A nanobody against a ComGF family competence protein

An aspartate sits on a strand of our target, offering a binder both its backbone and a negative charge. The target is a ComGF family competence protein from Psychrobacillus, possibly one domain of it, and the binder is a nanobody. Every structure and binding effect here is inferred by computation, not observed.

The target sequence: MVLIMWSLYTTEKKVTDPQEVEWGLFIQYVEAYLNNVDSIMVQKSQPGIRFIKEGEEFDVEYASNVIRKQKNRLGNEPLLLNVQALKVSMEGQNITFFVTFFNGQQKEHTMYVTYSK

The starting nanobody, numbered sequentially along its chain: QVQLVETGGGLVQTGGSLRLSCKASGRTSDLGTMGWFRQAPGKERDFVAKILGNDGSTTYADSVKGRFTISRDNASNMVYLLMNNLKPEDTAVYYCAASEFAIGGGRRPSYYQYWGQGTQVTVSS

At the outset, the binder's CDR3 follows that strand. Gly104 and Gly105 form backbone hydrogen bonds with the aspartate, target Asp38, and Ala102 does likewise with target Ile40. Binder Phe101 lies against target Ser39, Ile40, Met41, Arg50 and Ile52. In each round we mutate the best design so far, which we call the template.

We begin by examining Ile103Thr/Gly105Ser in CDR3. Predicted binding is greatly diminished. Where Ile103 rested on target Ser39, threonine hydrogen-bonds to Ser39, Ile40 and Tyr115. But Ser105 loses the glycine's backbone bond to Asp38, and the binder shifts, giving up contacts with target Lys44, Gly92 and Met41. The new bonds apparently cannot make up for this.

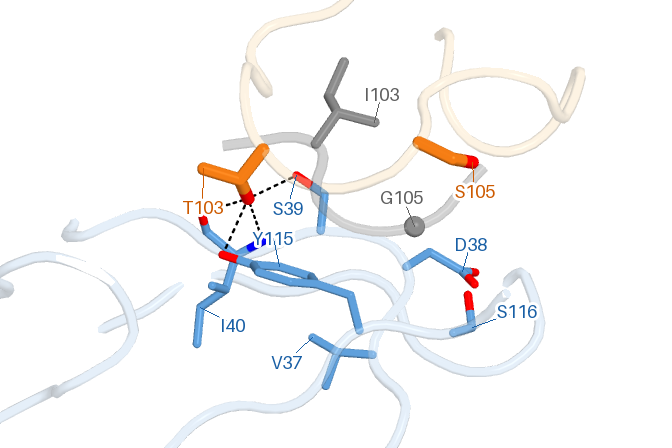
Ile103Thr/Gly105Ser near target Asp38, Ser39, Ile40 and Tyr115, with old side chains gray, new ones orange and target residues blue. Throughout, dashed lines are the polar contacts of just the one model drawn; the discussion ignores those that don't recur across predictions.

Relative to the template, Phe101Trp/Ile103Trp makes the nanobody a far poorer predicted binder. No reliable placement emerges. Both positions lay against target Ser39, so two large indole rings may crowd the strand.

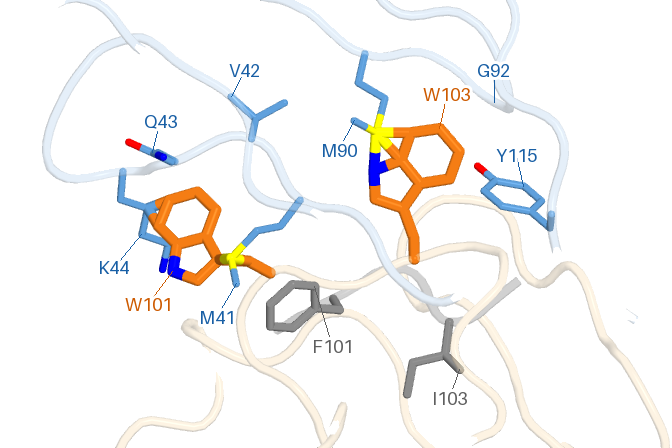
Phe101Trp/Ile103Trp with target Met41, Lys44, Met90 and Tyr115.

The sequence containing Asp30Trp/Gly104His is expected to bind much more loosely. Asp30, in CDR1, touched target Lys44, and Gly104 bonded to the Asp38 backbone. With both enlarged, the binding mode is uncertain, and we cannot apportion the blame.

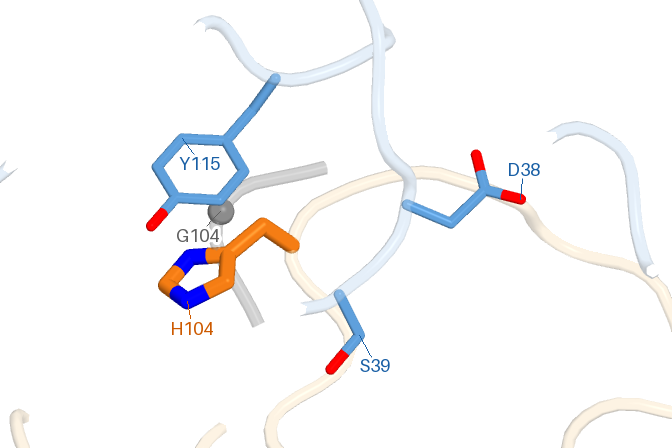
Gly104His beside target Asp38, Ser39 and Tyr115.

Compared with the template, the binder carrying Gly104Val/Gly105His shows a large loss of predicted affinity. Both glycines that bonded to target Asp38 are gone, and the complex is poorly defined. Glycine allows close approaches and unusual backbone angles, which this stretch may need.

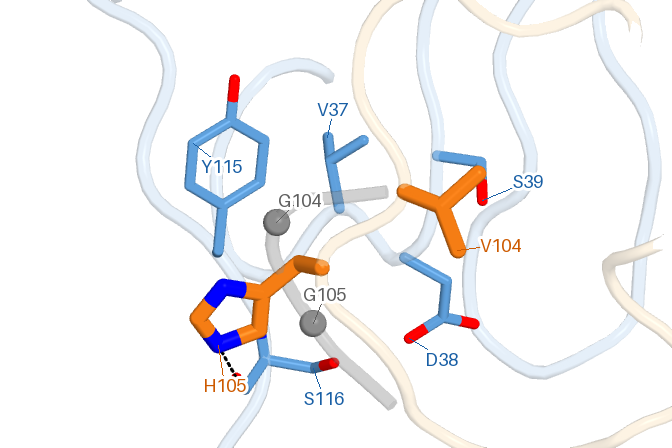
Gly104Val/Gly105His near target Asp38, Ser39, Tyr115 and Ser116.

Next we examine Asp30Lys/Gly105Ser. Modelled binding falls sharply, with no dependable arrangement to inspect. Lys30 could repel target Lys44, which the aspartate touched, while serine again replaces a glycine bonded to Asp38.

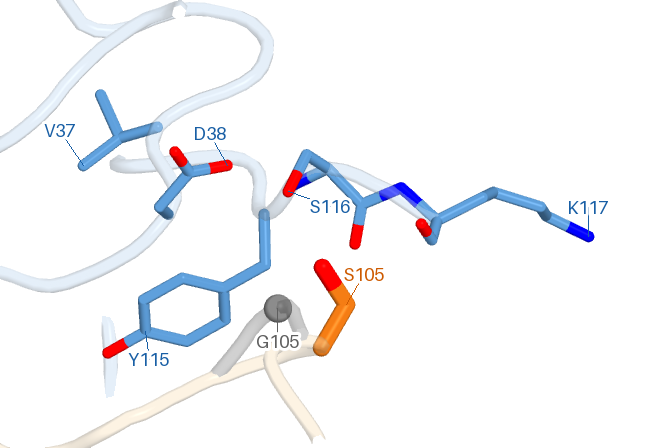
Gly105Ser, laid onto the template's pose, near target Asp38, Ser116 and Lys117.

Phe101Asn/Tyr111Asn, both in CDR3, makes a poorer predicted binder than the template. Of the phenyl ring's partners, Asn101 keeps only target Met41. Position 111 trades contact with Asp38 for a hydrogen bond to Ser39. The binder shifts and finds new bonds to target Met90, Lys44 and Ile40, but these seem a poor substitute for aromatic packing.

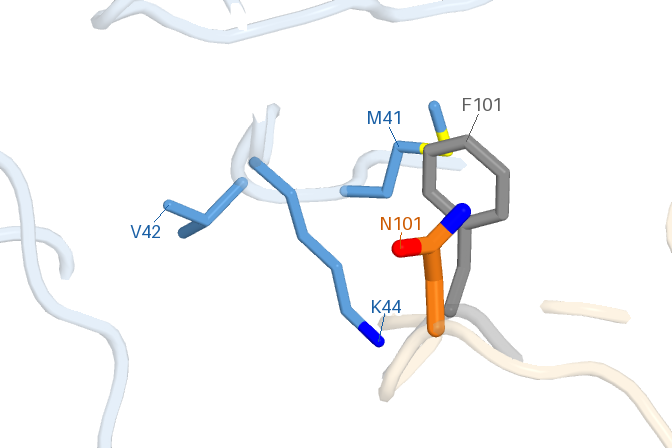
Phe101Asn, with the old binder laid onto the new pose, near target Met41, Val42 and Lys44.

The sequence with Asp30Lys/Phe101Tyr is computed to bind far more loosely. It has no convincing position on the target. Charge reversal beside target Lys44, a hydroxyl on the ring facing Met41 and Ile52, or both could be responsible.

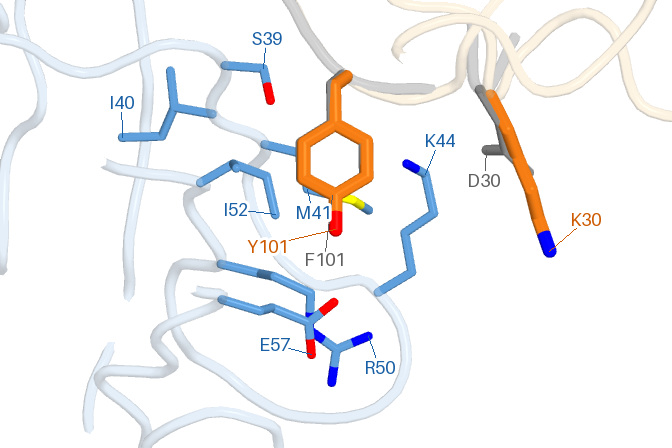
Asp30Lys/Phe101Tyr with target Met41, Lys44, Arg50 and Ile52.

Against the template, the binder carrying Phe101Val/Gly105Asn shows a steep drop in predicted affinity. Its placement is unresolved. Valine is probably too short to span target Ser39, Met41 and Ile52 as the ring did, and the asparagine's effect beside Asp38 cannot be separated out.

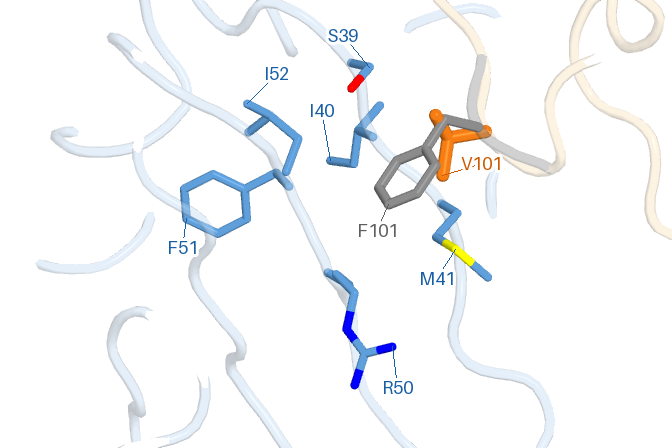
Phe101Val, laid onto the template's pose, near target Ser39, Met41, Arg50 and Ile52.

Here we examine Asp30Tyr/Gly106Leu. Predicted binding is greatly reduced. Position 30 loses its negative charge beside target Lys44, and a greasy side chain replaces a CDR3 glycine that only grazed target Ser116. The model is too uncertain for contacts to explain the loss.

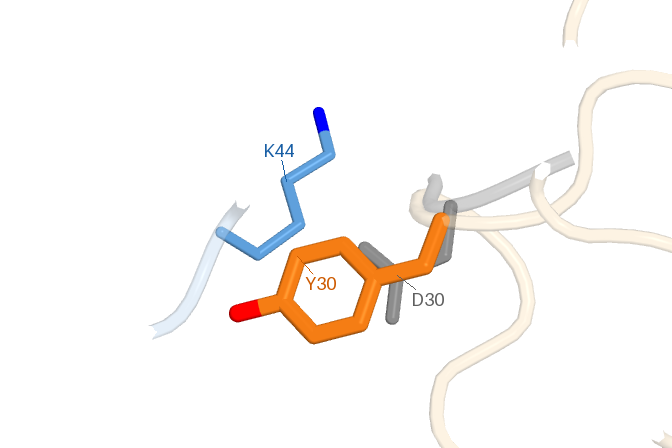
Asp30Tyr beside target Lys44.

Relative to the template, Ala102Leu/Gly105Asn makes a better predicted binder. Leu102 keeps the backbone bond to target Ile40 and reaches Met90, a natural hydrophobic partner. Asn105 exchanges the glycine's bond to Asp38 for bonds to the backbone of target Ser116 and Lys117, while binder Ile103 eases away from Ser39. Either mutation may contribute, and both go into the new template.

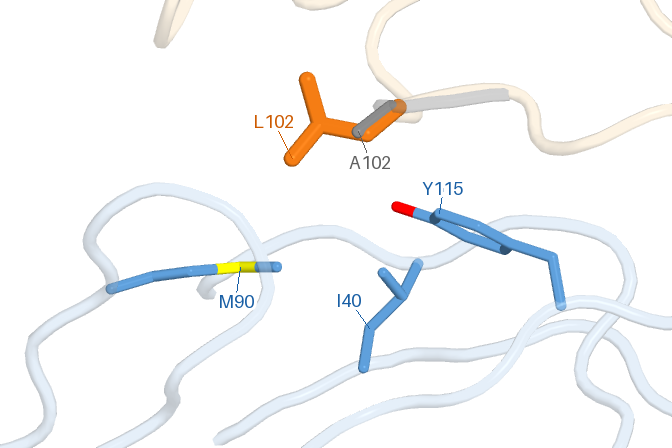
Ala102Leu among target Ile40, Met90 and Tyr115.

The sequence containing Phe101Gly/Gly106Pro is expected to bind much more loosely than this template. The binder sits differently, and neither new residue keeps a lasting contact. Gly106 had none to lose, though proline may constrain the loop. Removing the ring forfeits its whole patch, from target Ser39 to Ile52.

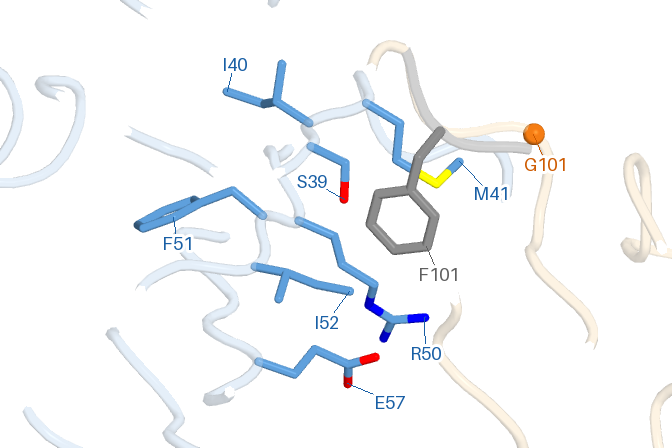
Phe101Gly near target Ser39, Met41, Arg50 and Ile52.

In comparison to the template, the binder carrying Leu52Phe/Phe101Trp shows a large loss of computed affinity. Yet binder position 52, in CDR2, now reaches target Tyr115, and Trp101 adds target Phe51 to the ring's partners. Binder Glu100 does leave Met41, and Asn105 loses its bond to Ser116. The added bulk may disturb the loop, but the contacts hardly explain so large a fall.

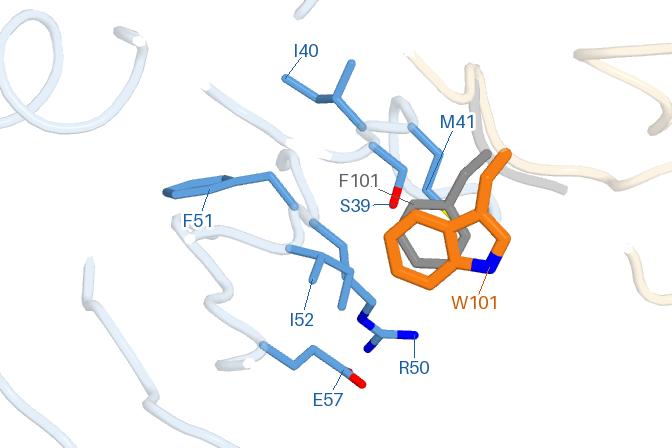
Phe101Trp against target Met41, Arg50, Phe51 and Ile52.

Now we examine Ile103Val/Gly106Arg. Predicted binding is enhanced. Valine, like the isoleucine before it, only brushes target Asp38 and Ser39. Arg106, where glycine made no lasting contact, forms a salt bridge with Asp38 and hydrogen bonds to target Ser116 and the Lys117 backbone. Binder Tyr111 gains a hydrogen bond to Asp38 and Phe101 reaches Phe51, although Asp30 leaves Lys44. The arginine is the likelier cause, but it is not tested alone. Both mutations join the template.

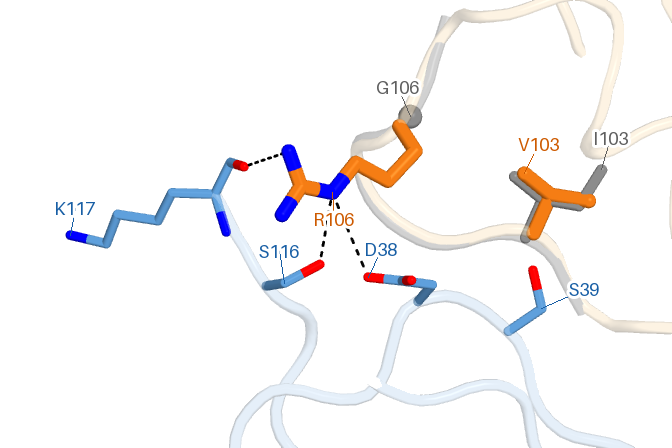
Ile103Val/Gly106Arg with target Asp38, Ser39, Ser116 and Lys117.

Relative to that template, Phe101Tyr/Tyr111Arg makes a poorer predicted binder. Tyr101 keeps most of the ring's contacts but loses target Phe51. Arg111 replaces the tyrosine's hydrogen bond to Asp38 with a salt bridge, which may add little when Arg106 already pairs with that charge.

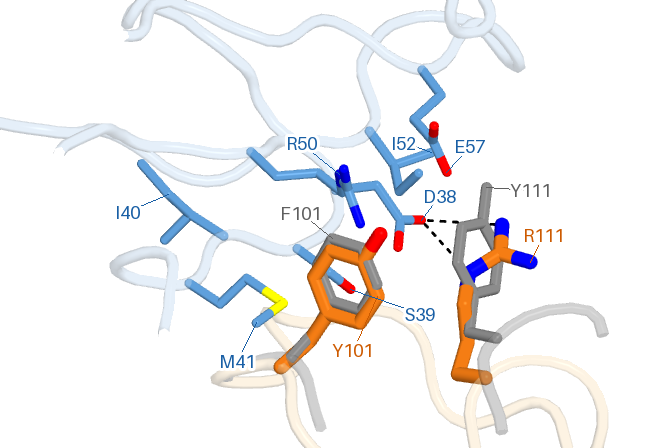
Phe101Tyr/Tyr111Arg with target Asp38, Met41, Arg50 and Ile52.

The sequence containing Phe101Val/Val103Tyr is modelled to bind far more loosely. Val101 only skims target Met41, and the binder shifts. Tyr103, at a previously marginal position, takes over the Ile40 backbone bond and the Met90 contact from Leu102. Binder Glu100 gains a salt bridge to target Arg50, but Asn54 loses its bond to Gly92. The loop seems to have slipped along the strand.

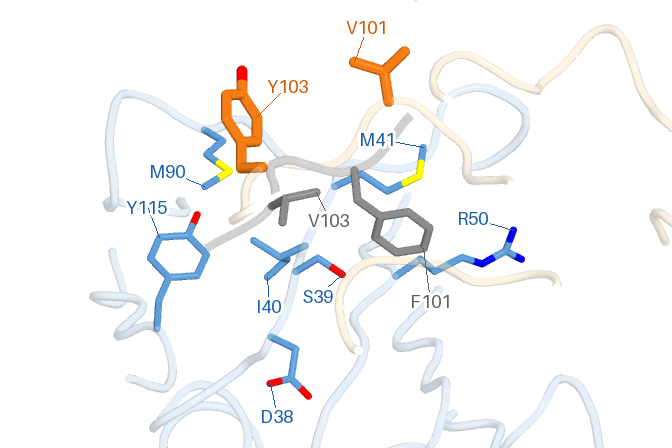
Phe101Val/Val103Tyr with target Ile40, Met41, Arg50 and Met90.

The best design therefore carries Ala102Leu/Ile103Val/Gly105Asn/Gly106Arg. It is predicted to bind far better than the start, with a confidently modelled interface.

Its sequence: QVQLVETGGGLVQTGGSLRLSCKASGRTSDLGTMGWFRQAPGKERDFVAKILGNDGSTTYADSVKGRFTISRDNASNMVYLLMNNLKPEDTAVYYCAASEFLVGNRRRPSYYQYWGQGTQVTVSS

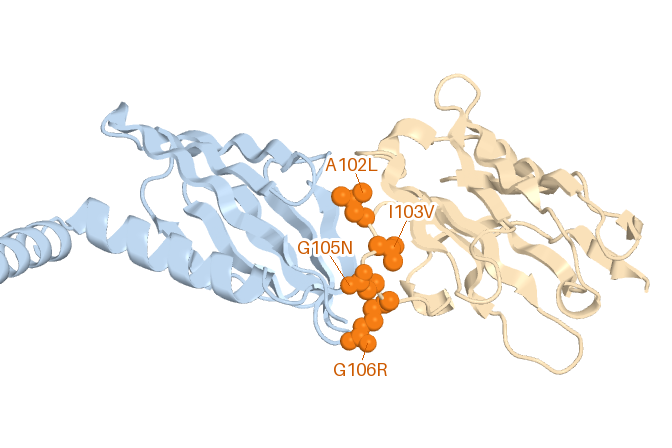
The final complex, with the target pale blue, the binder pale orange and the side chains that differ from the start as orange spheres.

So what does this target want? The predictions favor a CDR3 held along its strand by backbone bonds, from binder position 102 to target Ile40 and from Gly104 to Asp38. They favor phenylalanine at 101, covering the patch around target Met41, Arg50 and Ile52, and leucine at 102, reaching Met90. Further along, they favor polar side chains: Asn105 for the Ser116 backbone, Arg106 for Asp38, Ser116 and Lys117, and Tyr111 for Asp38. In CDR2, Asn54 adds a bond to the backbone of target Gly92.

Because mutations always come in pairs, the warnings are tentative. Every variant replacing binder Phe101, Gly104, Asp30 or Tyr111 fares worse, as does every one with an aromatic at 103, serine or histidine at 105, or leucine or proline at 106. Above all, the predictions favor adding side-chain contacts that leave the loop in place on the strand, and disfavor those that come with a shifted binder.